Minibinder substitutions against ScpB

The target was the bacterial SMC-Scp complex subunit ScpB.

Target sequence: MNNITKKIEAILFWRAEPISKKKLAEFLQIPVAEIEKEIATLESELHTRGIVLIRKEDEVMLGTAPEHSTLIERLTKEELHKELGKAGLETLSIVLYFGPVTRSEIDYIRGVNSTFVLRNLMVRGLVERSTNTEDQRSFLYKPTFQMLSFLGLTSVRDMPDYDSAQAELKNFKESQAQEDTSSKEESV

Starting binder: MRNRPRRILLRAARSLLRLLRRHYGDGGVGMPFSPYASPEEREEENEIGQELLREMEEYVAEEEAEE

All structures and binding effects here are computed estimates, and confirming them would take experiments.

1. The first mutant combined Phe33Gln, at a loop residue touching target Ser149, with Ile48Phe, at a helix 2 residue touching target Phe150. Predicted affinity rose, making this the incumbent, or best design so far. Gln33 had no stable contact, whereas Phe48 kept Phe150 and reached target Leu126. The ring may have covered this hydrophobic patch better, though neither substitution was tested alone.

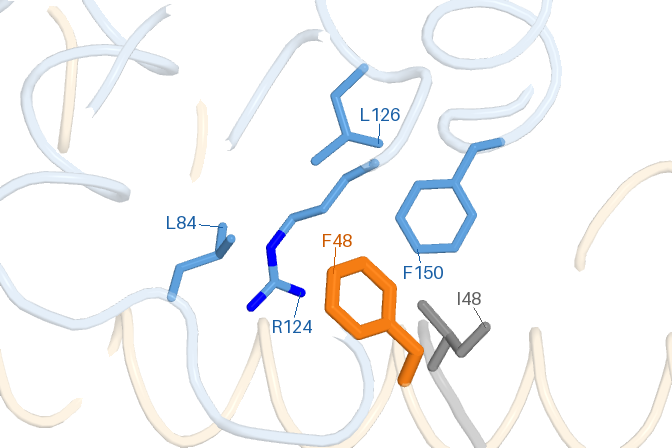
Ile48Phe near Leu126 and Phe150, with the old side chain gray, the new one orange and target residues blue. These views use one predicted model apiece and draw its polar contacts as dashes; only those that persist from model to model count as bonds in the text.

2. Met56Trp enlarged a helix 2 residue resting on target Leu89. Predicted affinity fell. Trp56 also reached target Leu92, but binder Arg7, Ala12 and Leu52 each lost contact with part of the target, suggesting that the rigid indole shifted the fit.

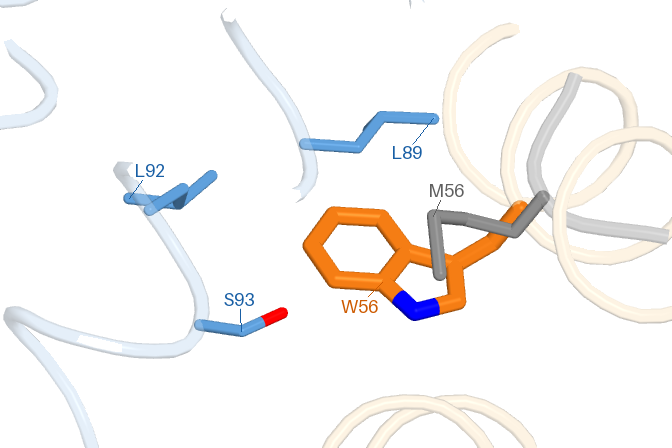
Met56Trp near target Leu89, Leu92 and Ser93.

3. Arg11Ala removed a helix 1 salt bridge to target Glu168 and a hydrogen bond to Ser164, while Leu52Gln replaced a helix 2 residue touching target Leu84. The pair was expected to hurt badly. No reliable binding mode emerged, so lost bulk at 11 and added polarity at 52 remained only possible causes.

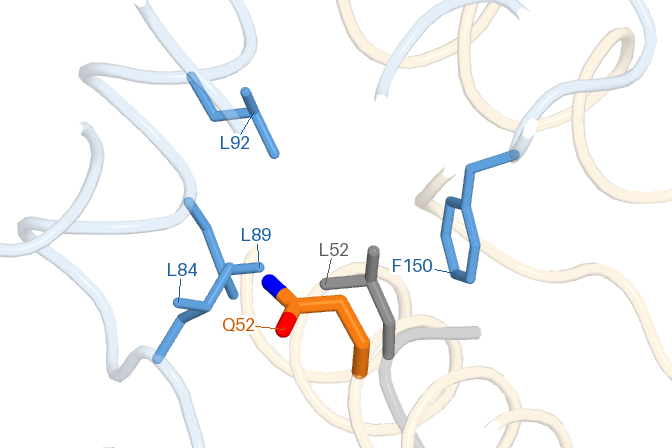
Leu52Gln, overlaid on the earlier design's pose, near target Leu84, Leu89, Leu92 and Phe150.

4. Ala12Ile altered a small helix 1 residue facing target Ser93 and Tyr97. Predicted affinity rose, and this mutant became the incumbent. Ile12 kept both neighbours and added target Ile94 and Phe98, probably filling hydrophobic space that a methyl group left empty.

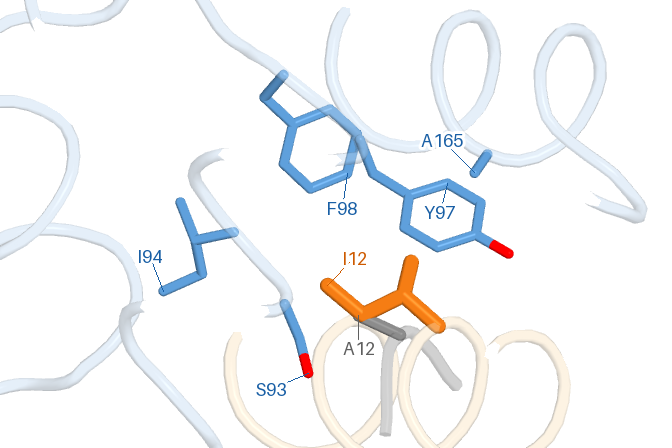
Ala12Ile near target Ser93, Ile94, Tyr97 and Phe98.

5. Arg7His, Leu9Met, Ser15Pro and Leu16Val all lay in helix 1. Arg7 had grazed target Glu168, Leu9 had touched Glu90, Ile94 and Ile109, Ser15 had hydrogen-bonded to Asp161, and Leu16 had met Leu96 and Leu151. Together they were expected to hurt. His7 had no lasting contact, Met9 lost Ile109, Pro15 lost Asp161, and Val16 only brushed the target. Looser hydrophobic packing was a plausible cause.

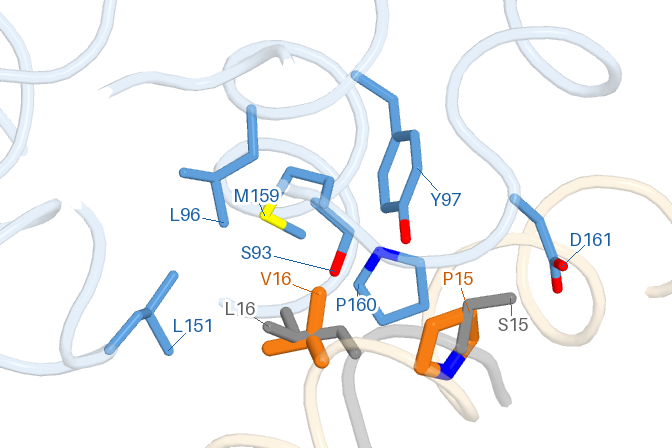
Leu16Val and Ser15Pro near target Leu96, Tyr97, Leu151 and Asp161.

6. Pro32Tyr changed a loop residue lying against target Gly152. Predicted affinity held level, and the incumbent stayed. Tyr32 touched the same glycine, its ring apparently finding little more to bury.

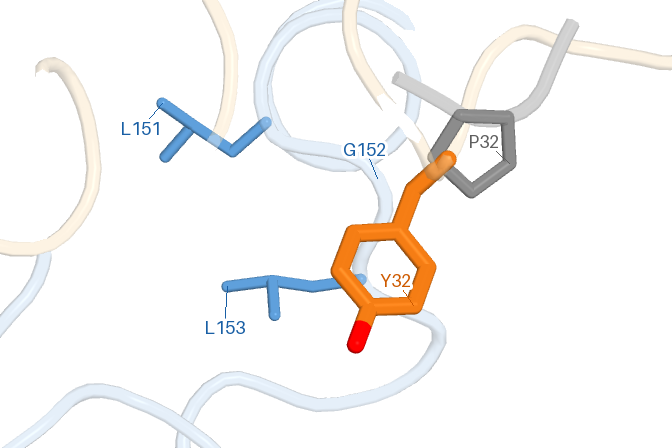
Pro32Tyr, with the old binder overlaid on the new pose, near target Leu151, Gly152 and Leu153.

7. This mutant carried Ser15Phe, Leu16Ile and Tyr24Met in helix 1, and Met31Lys in the loop. Ser15 had bonded to target Asp161, Leu16 had touched Leu96 and Leu151, Tyr24 had bonded to the Phe150 backbone, and Met31 had touched Phe150 and Leu151. Predicted affinity hardly moved. Both hydrogen bonds and the position 31 contacts disappeared. However, Ile16 traded Leu151 for target Ser93 and Tyr97, Phe15 kept the serine's neighbours, and Met24 leaned on Phe150, so gains may have offset losses.

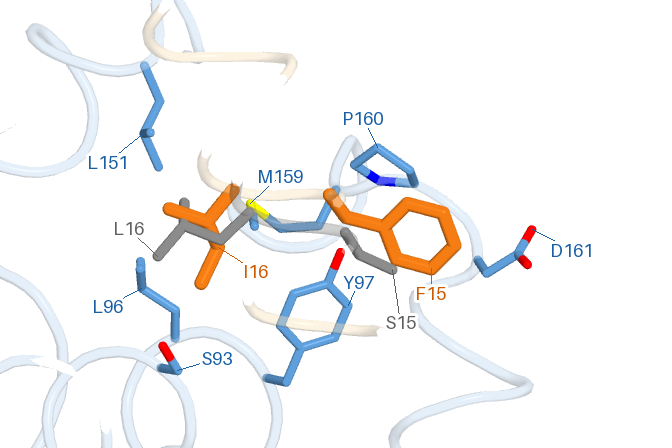
Leu16Ile and Ser15Phe near target Ser93, Leu96, Tyr97 and Pro160.

8. Arg4Ile, Arg11Tyr, Ser15Thr and Leu20Tyr were combined in helix 1. Arg4 had touched target Phe172, Arg11 had bonded to Ser164 and Glu168, Ser15 had bonded to Asp161, and Leu20 had skimmed Leu151. Predicted affinity fell sharply. The complex could not be modelled with confidence, leaving no contacts to explain the fall.

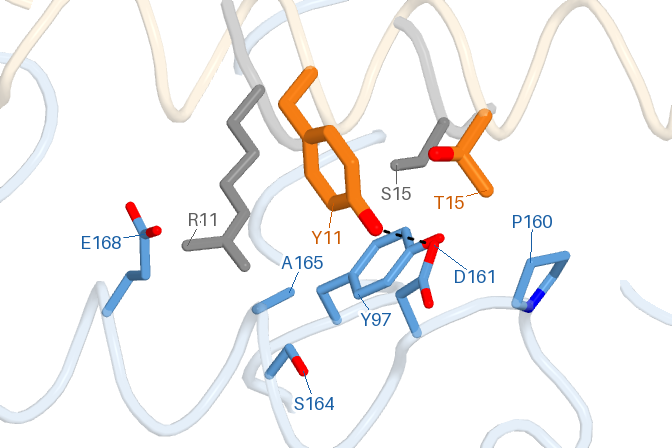
Arg11Tyr and Ser15Thr near target Tyr97, Asp161, Ser164 and Glu168.

9. Glu55Gln neutralised a helix 2 residue that sat near the like-charged target Glu83, touched Leu84 and Leu89, and hydrogen-bonded to the Leu84 and Gly85 backbone. Predicted affinity was essentially unchanged. Gln55 removed the charge conflict and kept the Leu84 bond, but lost the Gly85 bond and some packing, perhaps an even trade.

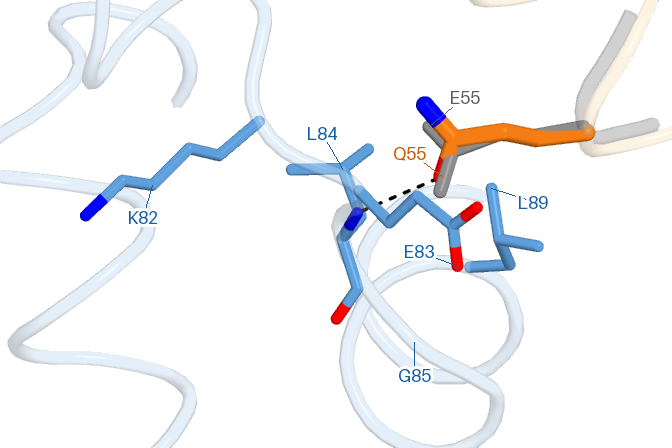
Glu55Gln near target Glu83, Leu84, Gly85 and Leu89.

10. Arg11Phe, Leu16Phe and Tyr24Trp in helix 1 accompanied Glu63Gln in helix 2. Arg11 had bonded to target Ser164 and Glu168, Leu16 had touched Leu96 and Leu151, Tyr24 had bonded to the Phe150 backbone, and Glu63 had paired with Lys86 close to the like-charged Glu90. The set was expected to help and became the incumbent. Phe11 lay across target Asp161, Ser164, Ala165 and Glu168. Phe16 added target Leu92, Ser93 and Met159, plus a backbone hydrogen bond to Tyr97. Trp24 rested on Phe150, and Gln63 merely grazed Lys86. Broader aromatic packing plausibly outweighed the lost salt bridges, although no substitution could be credited alone.

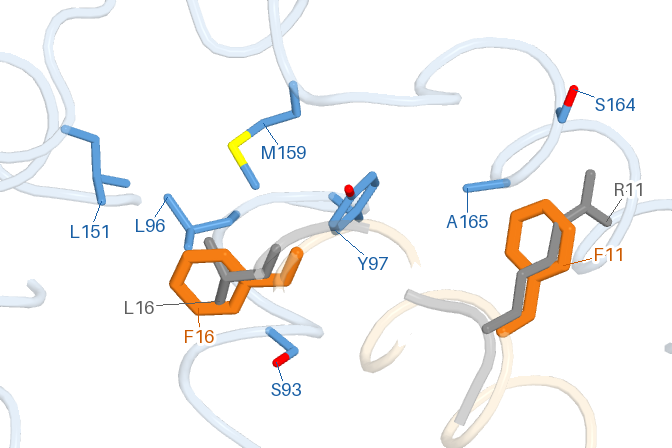
Leu16Phe and Arg11Phe near target Leu96, Leu151, Met159, Ser164 and Ala165.

11. Ile8Leu reshaped a helix 1 residue touching target Phe98, Leu169 and Phe172. It was expected neither to help nor to hurt. Leu8 also reached target Ile109 and Glu168, but either isomer seemed to suit this hydrophobic site.

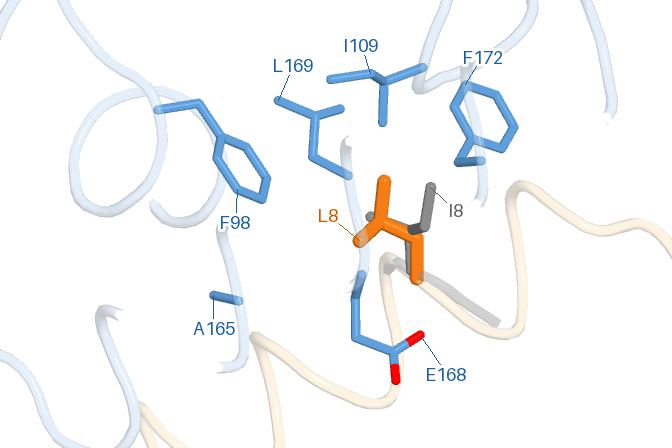
Ile8Leu near target Phe98, Ile109, Leu169 and Phe172.

12. Pro32Tyr was tried on the newer incumbent, where the loop proline had no stable target contact. Predicted affinity stayed about level. Tyr32 touched target Ser149 and Gly152, probably too superficially to matter.

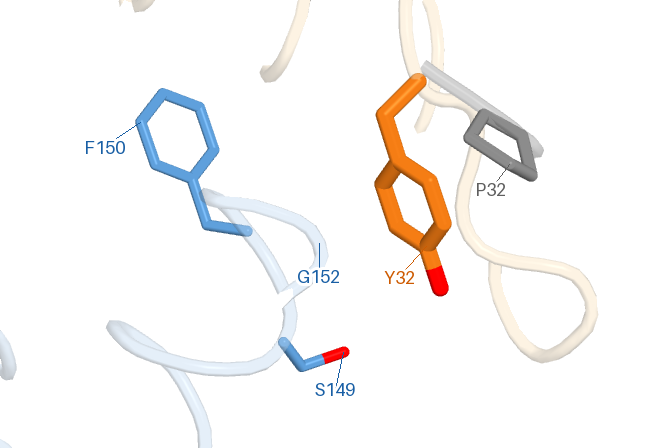
Pro32Tyr near target Ser149, Phe150 and Gly152.

13. Leu9Ala, Ile12Leu, Leu19Glu and Arg22Tyr all fell in helix 1. Leu9 had touched target Glu90, Ile94 and Ile109, Ile12 had met Ser93, Ile94, Tyr97 and Phe98, and Leu19 had covered Leu151, Leu153, Met159 and Pro160. Arg22 had no regular partner. Predicted affinity dropped. Leu12 kept the same neighbours and Tyr22 found none, but Ala9 only brushed Ile109 and Glu19 lost both leucines. Shrinking one hydrophobic residue and charging another were the likeliest causes.

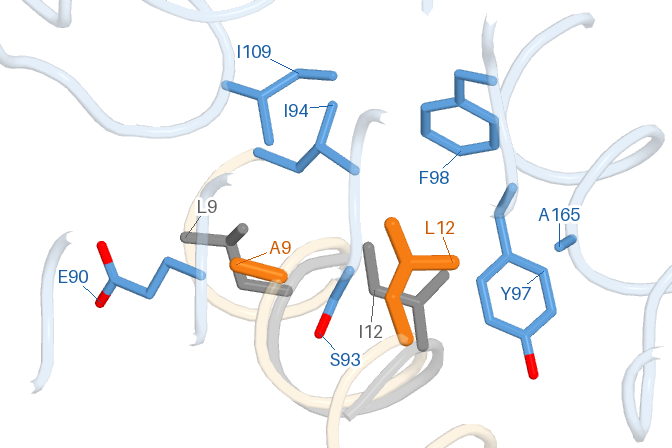
Ile12Leu and Leu9Ala near target Ile94, Tyr97, Phe98 and Ile109.

14. Ser15Pro was paired with Glu55Gln. Ser15 had touched target Tyr97 and Pro160 and bonded to Asp161, while Glu55 had bonded to the Leu84 and Gly85 backbone beside Glu83. Predicted affinity showed no clear change. Pro15 kept its neighbours without the hydrogen bond. Gln55 kept both backbone bonds, so relieving the charge conflict seemed worth little.

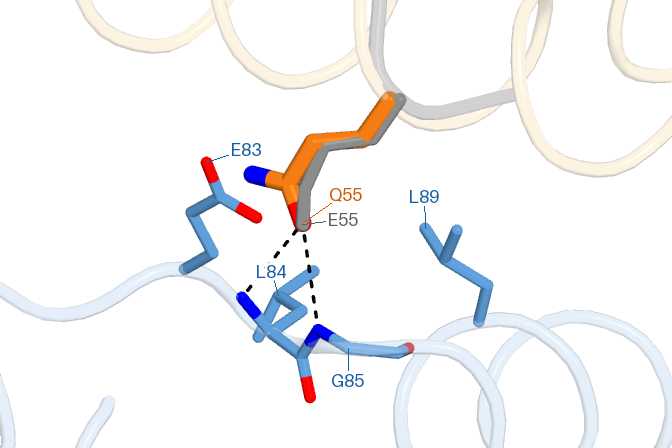
Glu55Gln near target Glu83, Leu84, Gly85 and Leu89.

15. Ser15Pro alone removed the helix 1 hydroxyl bonded to target Asp161. The expected effect was neutral. Pro15 still touched target Tyr97, Pro160 and Asp161, although binder Phe16 lost its backbone bond to Tyr97. Neither hydrogen bond appeared essential, and proline alone probably did not explain mutant 5.

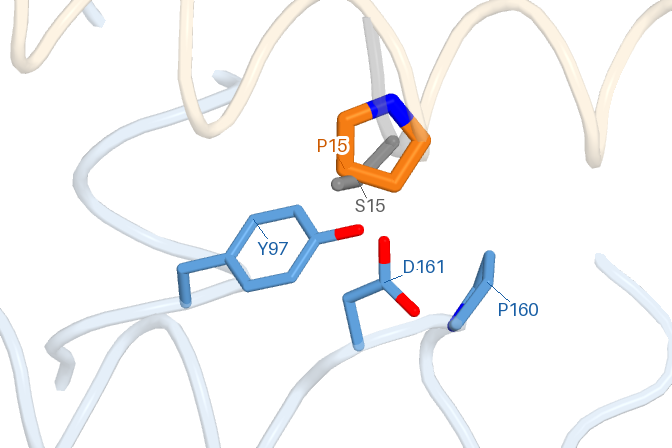
Ser15Pro near target Tyr97, Pro160 and Asp161.

16. Arg4Tyr, Phe16Leu and His23Tyr in helix 1 joined Tyr59His in helix 2. Arg4 had no stable contact, Phe16 had filled the site around target Leu92, Leu96, Leu151 and Met159, His23 had bonded to the Leu151 backbone, and Tyr59 had bonded to Glu90. The combination was expected to hurt. Tyr4 reached target Arg110 and Gly111, but Leu16 retained only Leu96, and both the His23 and Tyr59 bonds vanished. Any of these losses could have contributed.

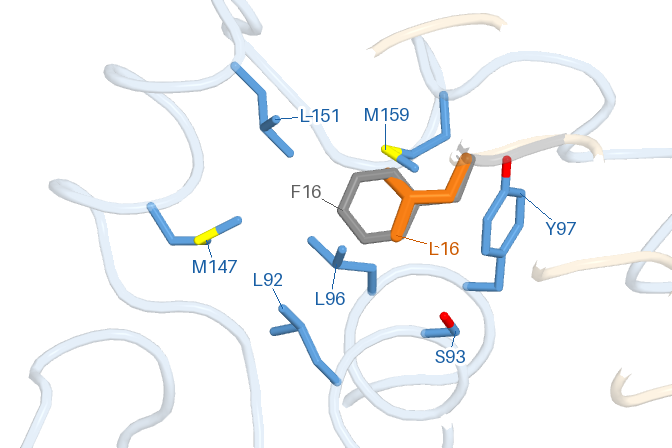
Phe16Leu near target Leu92, Leu96, Leu151 and Met159.

The best design overall was mutant 10, with predicted affinity far above the start and a confidently modelled interface. It carried Arg11Phe, Ala12Ile, Leu16Phe, Tyr24Trp, Phe33Gln, Ile48Phe and Glu63Gln.

Final binder: MRNRPRRILLFIARSFLRLLRRHWGDGGVGMPQSPYASPEEREEENEFGQELLREMEEYVAEQEAEE

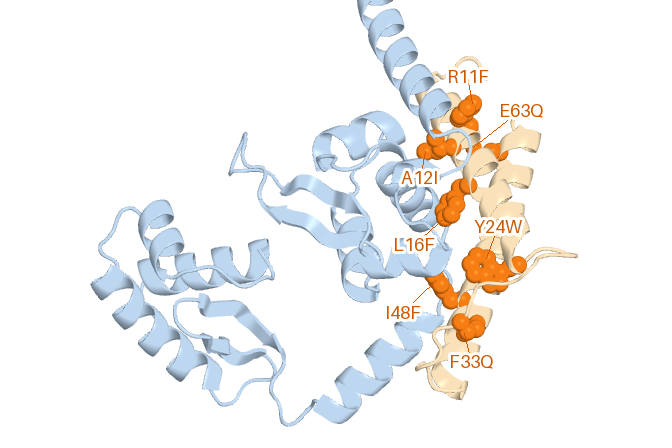
The final complex, with the target pale blue, the binder pale orange and side chains differing from the start as orange spheres.

The predictions favored a hydrophobic face on binder helix 1: isoleucine or leucine at 8 against target Phe98 and Phe172, leucine at 9 against Ile94 and Ile109, isoleucine at 12 against Tyr97 and Phe98, and leucine at 19 against Leu151 and Met159. Position 12 gave the only isolated gain. As parts of combinations, they also favored phenylalanine at 11 over target Ala165, phenylalanine at 16 beside Leu96, and aromatics at 24 and 48 around Phe150.

Binder positions 15, 32 and 55 tolerated the changes tried, while His23 and Tyr59 seemed worth keeping for their hydrogen bonds. The predictions argued against tryptophan at 56 and, less certainly, against small residues at 9 or 16, charge at 19 and polarity at 52. Alanine and tyrosine at 11 appeared only in mutants with large predicted losses, so an aromatic ring there was no guarantee.